Designing a Minibinder for Epoxyqueuosine Reductase

The starting design is a helical minibinder of 70 residues, modelled with its first and third helices lying against a bacterial epoxyqueuosine reductase.

Target sequence: MAREAGLDLVGIVPAQPARTFDRYEEWLAAGYQGEMAYLARADAVEKRRDPARILPEARTVVAVGLNYHTVPLPPVLRDDPSRGIVASYAWGPDYHDVMLPRLHGLAEAIARATGRPVPYRAYVDTGPVLERDVAARAGLGFVGKNTNLIRPRLGSWFFLGELLLGMELEPLQEPAPAAGTCGRCTRCLDACPTGALVAPYTLDARRCISYLTIELKGPIPRGLRPLMGNRIFGCDICQEVCPWNRRFARPTREAAFRPDREVVAPRLLDLLALDDEGFRRRFAGSPVKRAKRRGLLRNAAVAAGNWGDPSAVPILAALLGDHEALIRGHAAWALGRIATPAARRALEQRRPGEAEDWVRAEIEIALHAG

Starting design: MEEALDEFFEQMMMYSGSLDEDQLKEAFERFADAALSSGDLTIEDLREFSEEYGDDFGISKEIYEDYLNS

The predicted pose of the binder on its target:
């Protein structure tokens, strides 16, 4: 049934409380979720603890996976500081639009096969479900030191989804995934540019480039900006270095995930020039739209500051007058990093008219950074 | 031939954390001896694999270079 629904991986487990819930609570208590306050809401926490809080009839969880890997990021693009790097899961169309219909189709196929209606809930990443806990219990893989689900002989480049079903199913007797671990490997810990993997299996989201570029709605902490390099939406580093991925990753068979070449590594100067309408047009149907214009241009300004090239000064100077304070503040930071006479003049010209206190502070710091 | 390397990769990722240096050396040498004797792999195949993944397993450059250069 999962293959007919266009899903690569399937596993079935009884609907049970999550095995890793205590670790999730410890993670929340440490504040590692950052500004993702919705994860800490009592109802969201309780639903992650117990599937019956989502669907009282829940008997079964069907965990699914869909390979999205296409090609490695070409080094010529990765190493071009004038381009912004987008994480590979976002190179194609929004994966929710691919996976959710397939999960609904799977539920309908189960109902037809049993001859009766089946109450269910379908989720892809946005539901109140500990997806990696469920997927690991269902035999899809093991959780690696980088906190991703890793399937031996396939890697970690797949999307997860779930069905909560109001009926019992016989668990599939798949061979247990080859008992895989990370062993002695520490590549992901060593490679993380911001040290967000504070320990094996533990991510401080507040430091993670993926969180900083996607989930964080406010200013990026100044100390982290230089560490982000040219990454503007998500981060693949801890997956790219993983030996399981390097040895076993294979291109997806899913045509819907074909990369949009305009999204992979766009030029920073083109991004910084987008107005609200231009952003909407360029990222229609892309996961990148989740950052909104204000978020993406914040990220692109940080990347332009790290690039450090004087050719960015004219557009960054124009952004000092942008209607979004978030963009103005990060443009000021970037101009301070470039530190040409033209950058300094732009900052001095903007300073008297800047009404936002934190943006004014960014301008002052940039003028003294030199 | 790739299957032999894939199996060794999997075993090392699973078990190398519980092996000491002598046990790792023995595991590598037993694997390499068998693979070379059968003709499934060349010295260069083993060198490329060891250079890419040896550190992940705790198989030091000294261990695999000592074997491969002998």
């Amino acid at each position: 049934m999962a293959r007919e629904a266009g899903l690569d991986l399937v596993g079935i487990v009884p609907a049970q409380p999550a095995r890793t819930f205590d670790r999730y609570e410890e993670w929340l208590a440490a504040g590692y979720q950052g500004e993702m306050a919705y994860l800490a809401r009592a109802d969201a926490v309780e639903k992650r603890r117990d599937p019956a809080r989502i669907l009282p009839e829940a008997r079964t969880v069907v965990a699914v996976g869909l390979n999205y890997h296409t090609v490695p990021l070409p080094p010529v693009l990765r190493d071009d500081p004038s381009r912004g790097i987008v994480a590979s899961y976002a190179w194609g169309p929004d994966y929710h639009d691919v996976m959710l219909p397939r999960l609904h189709g799977l539920a309908e196929a189960i109902a037809r096969a049993t001859g009766r209606p089946v109450p269910y809930r379908a989720y892809v990443d946005t539901g109140p479900v500990l997806e990696r806990d469920v997927a690991a219990r269902a035999g899809l893989g093991f959780v690696g030191k980088n906190t991703n689900l890793i399937r031996p002989r396939l890697g970690s480049w797949f999307f997860l989804g779930e069905l909560l079903l109001g009926m019992e199913l016989e668990p599939l007797q798949e061979p247990a995934p080859a008992a895989g671990t990370c062993g002695r490997c520490t590549r992901c810990l060593d490679a993380c540019p911001t040290g967000a993997l504070v320990a094996p299996y533990t991510l401080d989201a507040r430091r993670c480039i993926s969180y900083l570029t996607i989930e964080l709605k406010g200013p990026i902490p100044r100390g982290l900006r230089p560490l982000m390099g040219n990454r503007i939406f998500g981060c693949d580093i801890c997956q790219e270095v993983c030996p399981w991925n390097r040895r076993f990753a294979r291109p997806t068979r899913e045509a819907a995930f074909r990369p949009d070449r305009e999204v992979v590594a766009p030029r920073l100067l083109d991004l910084l020039a987008l107005d609200d309408e231009g952003f909407r047009r360029r990222f229609a149907g892309s996961p990148v739209k989740r950052a909104k214009r204000r978020g993406l241009l914040r990220n692109a300004a940080v990347a332009a500051g790290n690039w450090g090239d004087p050719s960015a000064v004219p557009i960054l100077a124009a952004l000092l007058g942008d209607h979004e304070a978030l963009i103005r503040g990060h443009a000021a930071w970037a101009l301070g990093r470039i530190a040409t006479p033209a950058a300094r003049r732009a900052l001095e010209q903007r300073r008297p008219g800047e009404a936002e206190d934190w943006v004014r502070a960014e301008i002052e710091i940039a003028l003294h950074a030199g | 031939m790739e299957e032999a390397l894939d199996e060794f990769f999997e075993q090392m990722m699973m078990y190398s954390g519980s092996l000491d240096e002598d046990q790792l050396k023995e595991a590598f040498e037993r694997f390499a001896d068998a693979a070379l004797s059968s003709g499934d792999l060349t010295i260069e195949d083993l060198r490329e694999f060891s250079e890419e993944y040896g550190d992940d397993f705790g198989i030091s450059k000294e261990i695999y270079e000592d074997y491969l250069n002998s």

On the binder's first helix, Phe9 rests against the target's Pro243, Trp244, Arg247 and Phe248, and Met13 against its Cys182 and Trp244. From the third helix, Tyr53 meets the target's Pro243 and Arg247. Acidic binder residues around them pair with the target's Arg153, Arg187, Arg246 and Arg247.

Every structure here, and every verdict on whether binding improves, worsens or holds, is computed rather than measured. Each candidate adds mutations to the template, meaning the best binder so far.

The first candidate changes Glu7 to Met, Leu19 to Lys and Phe49 to Pro, and is a poorer predicted binder than the start. In the template, the Leu19 backbone hydrogen-bonds to the target's Arg184, Phe49 leans on its Arg247, and Glu7 only grazes its Arg153. The candidate cannot be placed reliably. Proline may disrupt the third helix, though the mutations cannot be judged separately.

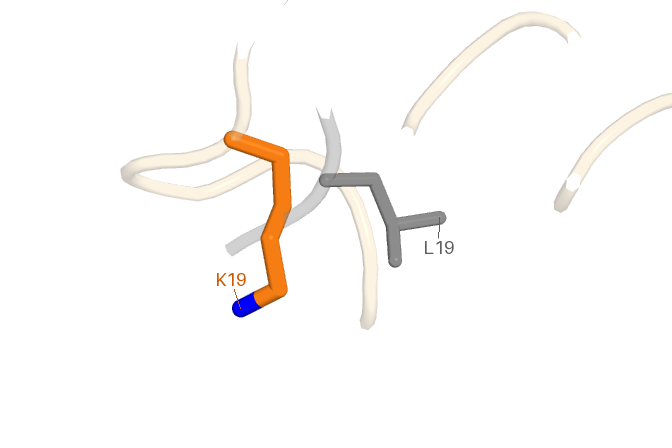
Leu19 to Lys, with the old side chain gray and the new one orange; target residues, blue in other close-ups, are too distant to appear. Each close-up shows one of several predicted models, with close polar atoms joined by dashes; the description keeps to bonds found in a majority of the models.

Met14 to Arg with Glu21 to Asp scores above the template. Arg14 keeps methionine's contact with the target's Ala179 and adds a hydrogen bond to that residue's backbone. Asp21 forms a salt bridge with the target's Arg184, where glutamate had no lasting partner. The binder's Leu24 and Asp56 also engage that arginine, while Met13 loses a backbone bond. Either mutation could be responsible, and both carry forward.

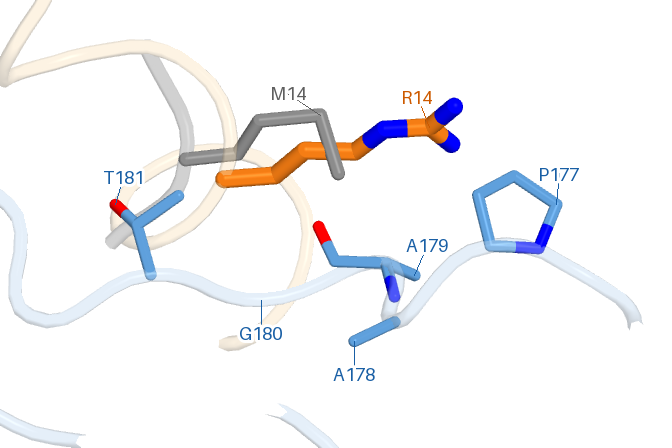
Met14 to Arg beside the target's Ala179, Gly180 and Thr181.

With Leu5 to Met and Glu7 to Arg, the design is less likely to bind, by the model. Position 5 hardly reaches the target's Arg247 with either side chain. Glu7, however, pairs with the target's Arg153 in the current template, and Arg7 loses that bridge. Putting like charges near each other plausibly explains the decline.

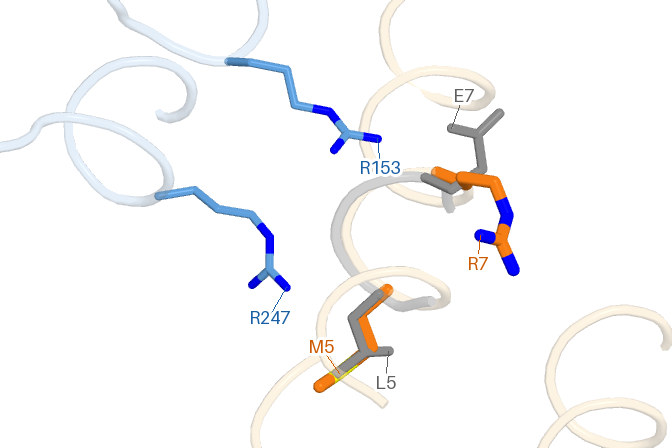
Glu7 to Arg and Leu5 to Met, with the target's Arg153 and Arg247.

Combining Glu10 to Ala, Leu24 to His and Asp56 to Asn gives a far poorer predicted binder. No dependable pose emerges. In the template, Glu10 contacts the target's Arg153 and Trp244, Leu24 lies against its Arg184, and Asp56 pairs with its Arg187. Alanine offers little surface and asparagine no charge, so several supports may weaken together.

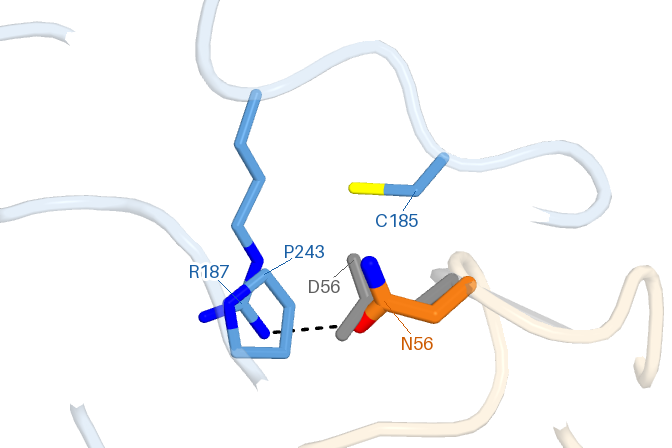
Asp56 to Asn near the target's Cys185, Arg187 and Pro243.

The candidate carrying Phe9 to Met, Glu10 to Tyr and Tyr53 to Glu scores far below the template. Its position on the target is uncertain. It gives up both aromatic rings that cover the target's Pro243 and Arg247, along with Glu10's salt bridge. Losing so much flat packing surface is a likely cause.

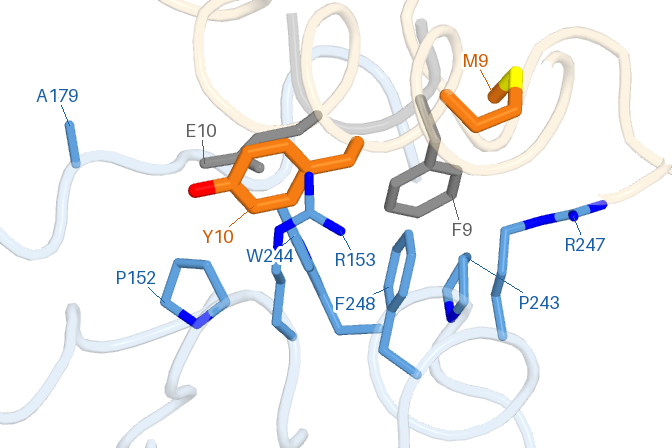
Glu10 to Tyr and Phe9 to Met, with the target's Arg153, Pro243, Trp244, Arg247 and Phe248.

Leu41 to Val, Tyr53 to Phe and Asp55 to Glu together make a better predicted binder. Phe53 retains tyrosine's contacts with the target's Pro243 and Arg247 and adds its Arg246, suggesting that the ring matters more than the hydroxyl. Neither residue at position 41 holds a contact, and Glu55 loses aspartate's faint touch on the target's Arg184. The binder's Met13 and Ser16 gain hydrogen bonds to the target backbone, while Asp56 loses one. Phe53 is the most visible explanation, but it is not tested alone, and all three mutations join the template.

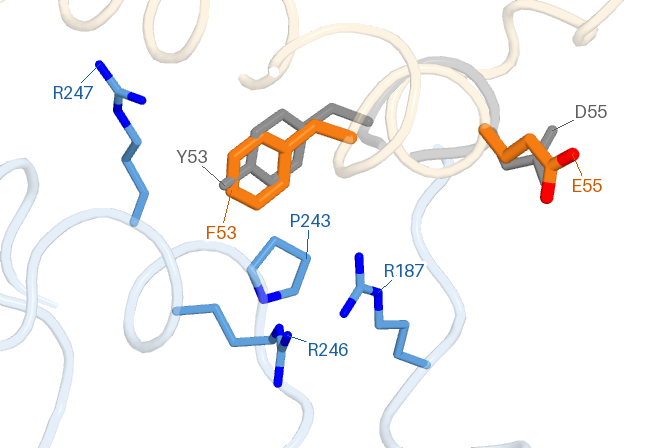
Tyr53 to Phe and Asp55 to Glu, with the target's Arg187, Pro243, Arg246 and Arg247.

After Glu2 to Arg and Arg14 to Gln, the design scores about level with the template, which is kept. Position 2 loses a salt bridge to the target's Arg247, and position 14 trades its hydrogen bond to the target's Ala179 for glancing contacts along that loop. Neither interaction seems essential.

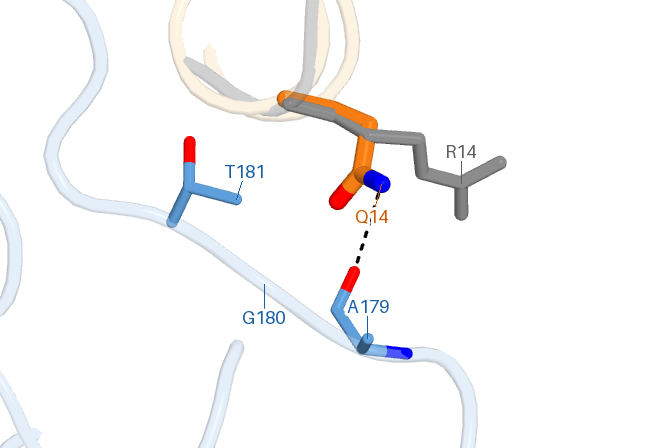
Arg14 to Gln beside the target's Ala179, Gly180 and Thr181.

A candidate with Met13 to Ser and Phe53 to Gln is far less likely to bind, by the model. It finds no convincing placement. In the template, Met13 reaches the target's Cys182, Pro243 and Trp244, and Phe53 also covers that proline. Smaller polar side chains probably leave this nonpolar patch poorly filled.

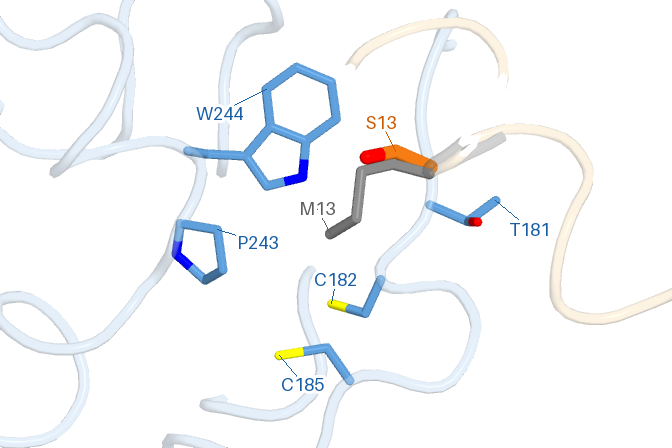
Met13 to Ser, with the target's Thr181, Cys182, Pro243 and Trp244.

Asp6 to Asn paired with Phe9 to Tyr scores far below the template. Asn6 still touches the target's Phe248 and now its Arg153, but the salt bridge to its Arg247 becomes a hydrogen bond. Tyr9 keeps phenylalanine's contacts except the one with that same arginine. Nearby, the binder's Glu10, Met13 and Ser16 each lose an interaction. The missing charge, the added hydroxyl or both may unsettle the first helix.

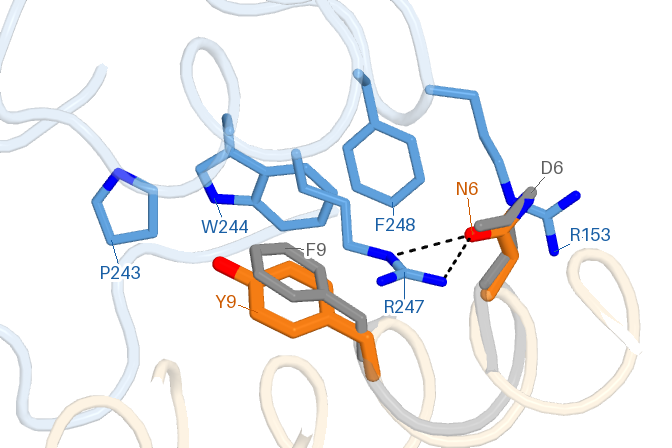
Phe9 to Tyr and Asp6 to Asn, with the target's Arg153, Trp244, Arg247 and Phe248.

Changing Asp6 to Ser and Met13 to Ser yields a much poorer predicted binder. The model cannot settle on a pose. Serine lacks the charge with which Asp6 holds the target's Arg247 and the length with which Met13 reaches its Trp244, so two anchors are probably lost at once.

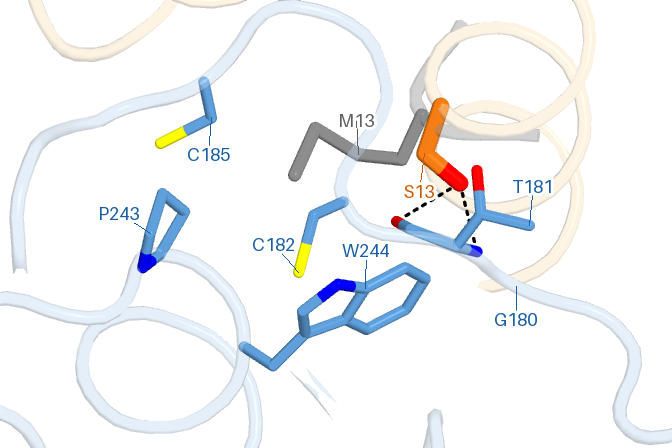
Met13 to Ser, shown with the target's Gly180, Cys182, Pro243 and Trp244.

With Asp6 to Gln, Gly17 to Asp and Phe53 to Lys, the design is much less likely to bind, by the model. There is no trustworthy complex to inspect. Position 6 again loses its charge, and aspartate adds bulk where glycine skims the target's Gly183 and Arg184. Lysine replaces the ring beside the target's Arg246 and Arg247 with a positive charge they may repel.

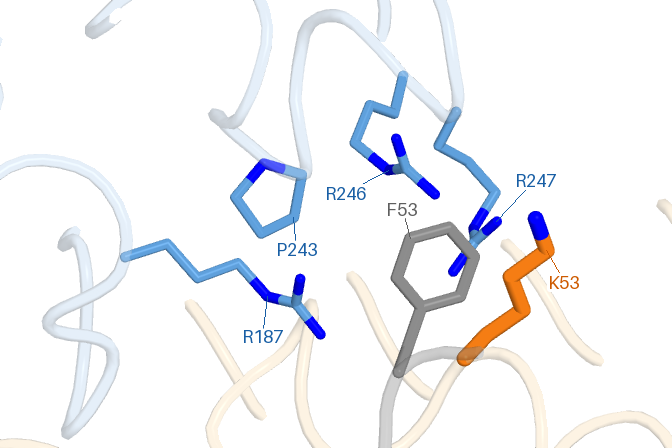
Phe53 to Lys among the target's Arg187, Pro243, Arg246 and Arg247.

The pairing of Phe9 to Glu and Glu10 to Ala scores well below the template. It has no reliable pose. Both original side chains lie on the target's Trp244, which a carboxylate and a methyl group would cover poorly. Even on this arginine-rich surface, an acid seems a poor substitute for the central ring.

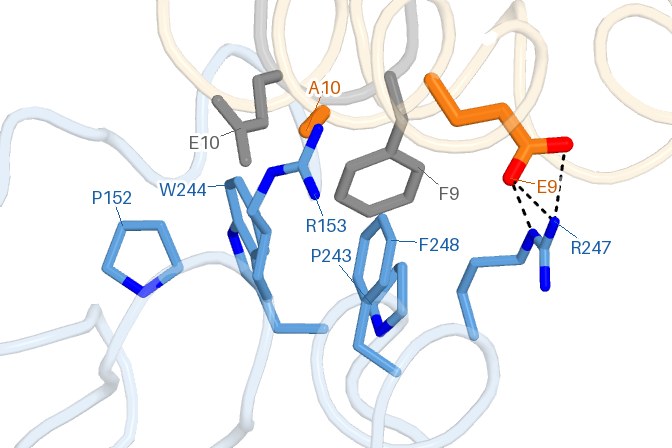
Phe9 to Glu and Glu10 to Ala, with the target's Arg153, Pro243, Trp244 and Phe248.

Glu10 to Ile with Ser50 to Leu is more likely to bind, by the model. Ile10 gives up the salt bridge to the target's Arg153 but packs against that residue, keeps contact with its Trp244 and reaches its Phe248. A branched nonpolar side chain appears to suit this aromatic patch. The binder's Glu2 also gains a backbone hydrogen bond to the target's Arg247. Position 50 makes no lasting target contact before or after, though leucine could help by stabilizing its helix. Both mutations enter the template.

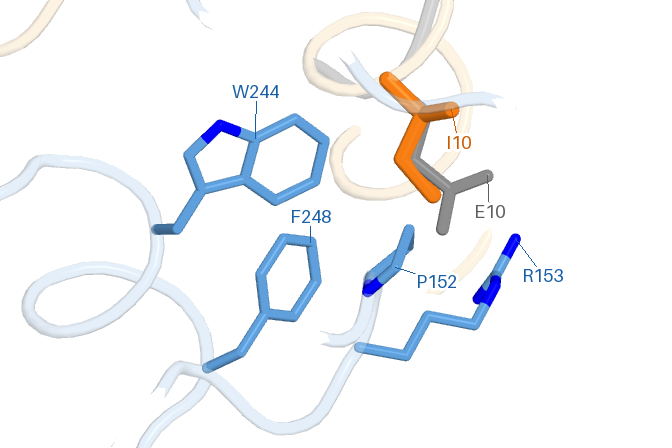
Glu10 to Ile beside the target's Arg153, Trp244 and Phe248.

Phe9 to Met together with Arg14 to Met produces a far poorer predicted binder. Met14 touches the target's Ala179 just as arginine does. Met9 keeps phenylalanine's other contacts but misses the target's Trp244, and the binder's Asp6 loses a salt bridge to the target's Arg153. Since position 14 tolerates glutamine, the lost ring is the likelier cause.

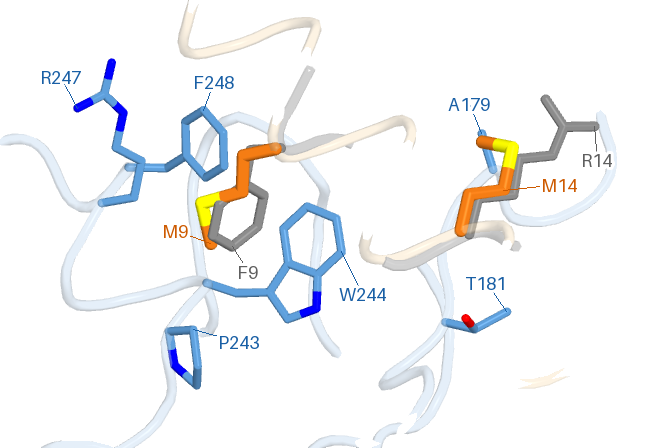
Phe9 to Met and Arg14 to Met, with the target's Ala179, Pro243, Trp244 and Phe248.

The candidate with Asp21 to Tyr and Asp56 to Trp scores far below the template. Tyr21 loses the bridge to the target's Arg184. Trp56 still rests on the target's Cys185, Arg187 and Pro243, but loses the salt bridge to the arginine and the backbone bond to the cysteine. The binder's Arg14 and Glu52 also shed contacts. Bulk apparently cannot replace charge pairing along this edge.

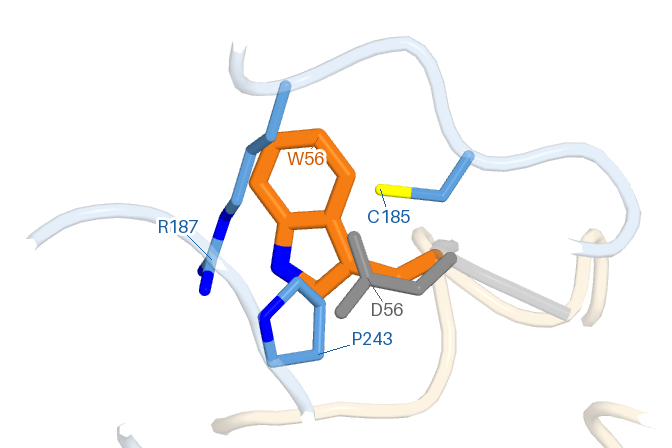
Asp56 to Trp against the target's Cys185, Arg187 and Pro243.

The best design carries Ile10, Arg14, Asp21, Val41, Leu50, Phe53 and Glu55. It is a far better predicted binder than the start, and its interface is modelled with confidence.

Final design: MEEALDEFFIQMMRYSGSLDDDQLKEAFERFADAALSSGDVTIEDLREFLEEFGEDFGISKEIYEDYLNS

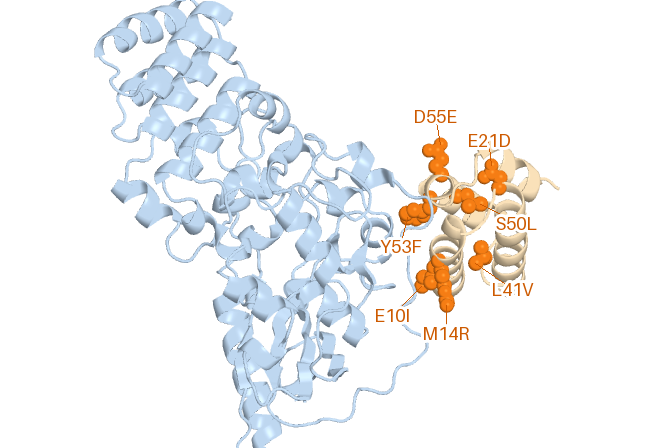
The final complex, with the target pale blue, the binder pale orange and side chains that differ from the start as orange spheres.

For this target, the predictions favor a nonpolar center ringed by acids. The binder's Phe9, Ile10, Met13 and Phe53 together cover the target's Pro243, Trp244, Phe248 and the flanks of nearby arginines. Phenylalanine is preferred at positions 9 and 53, a branched hydrophobic side chain at 10 and a long one at 13. Around them, the binder's Asp6 pairs with the target's Arg153 and Arg247, Glu7 with its Arg153, Asp21 with its Arg184, and Asp56 with its Arg187, while binder positions 2 and 14 appear more forgiving. Because the mutations come in groups, each preference is an inference. The predictions argue against small or charged residues in the center, neutralizing or reversing those acids, and placing proline within the third helix.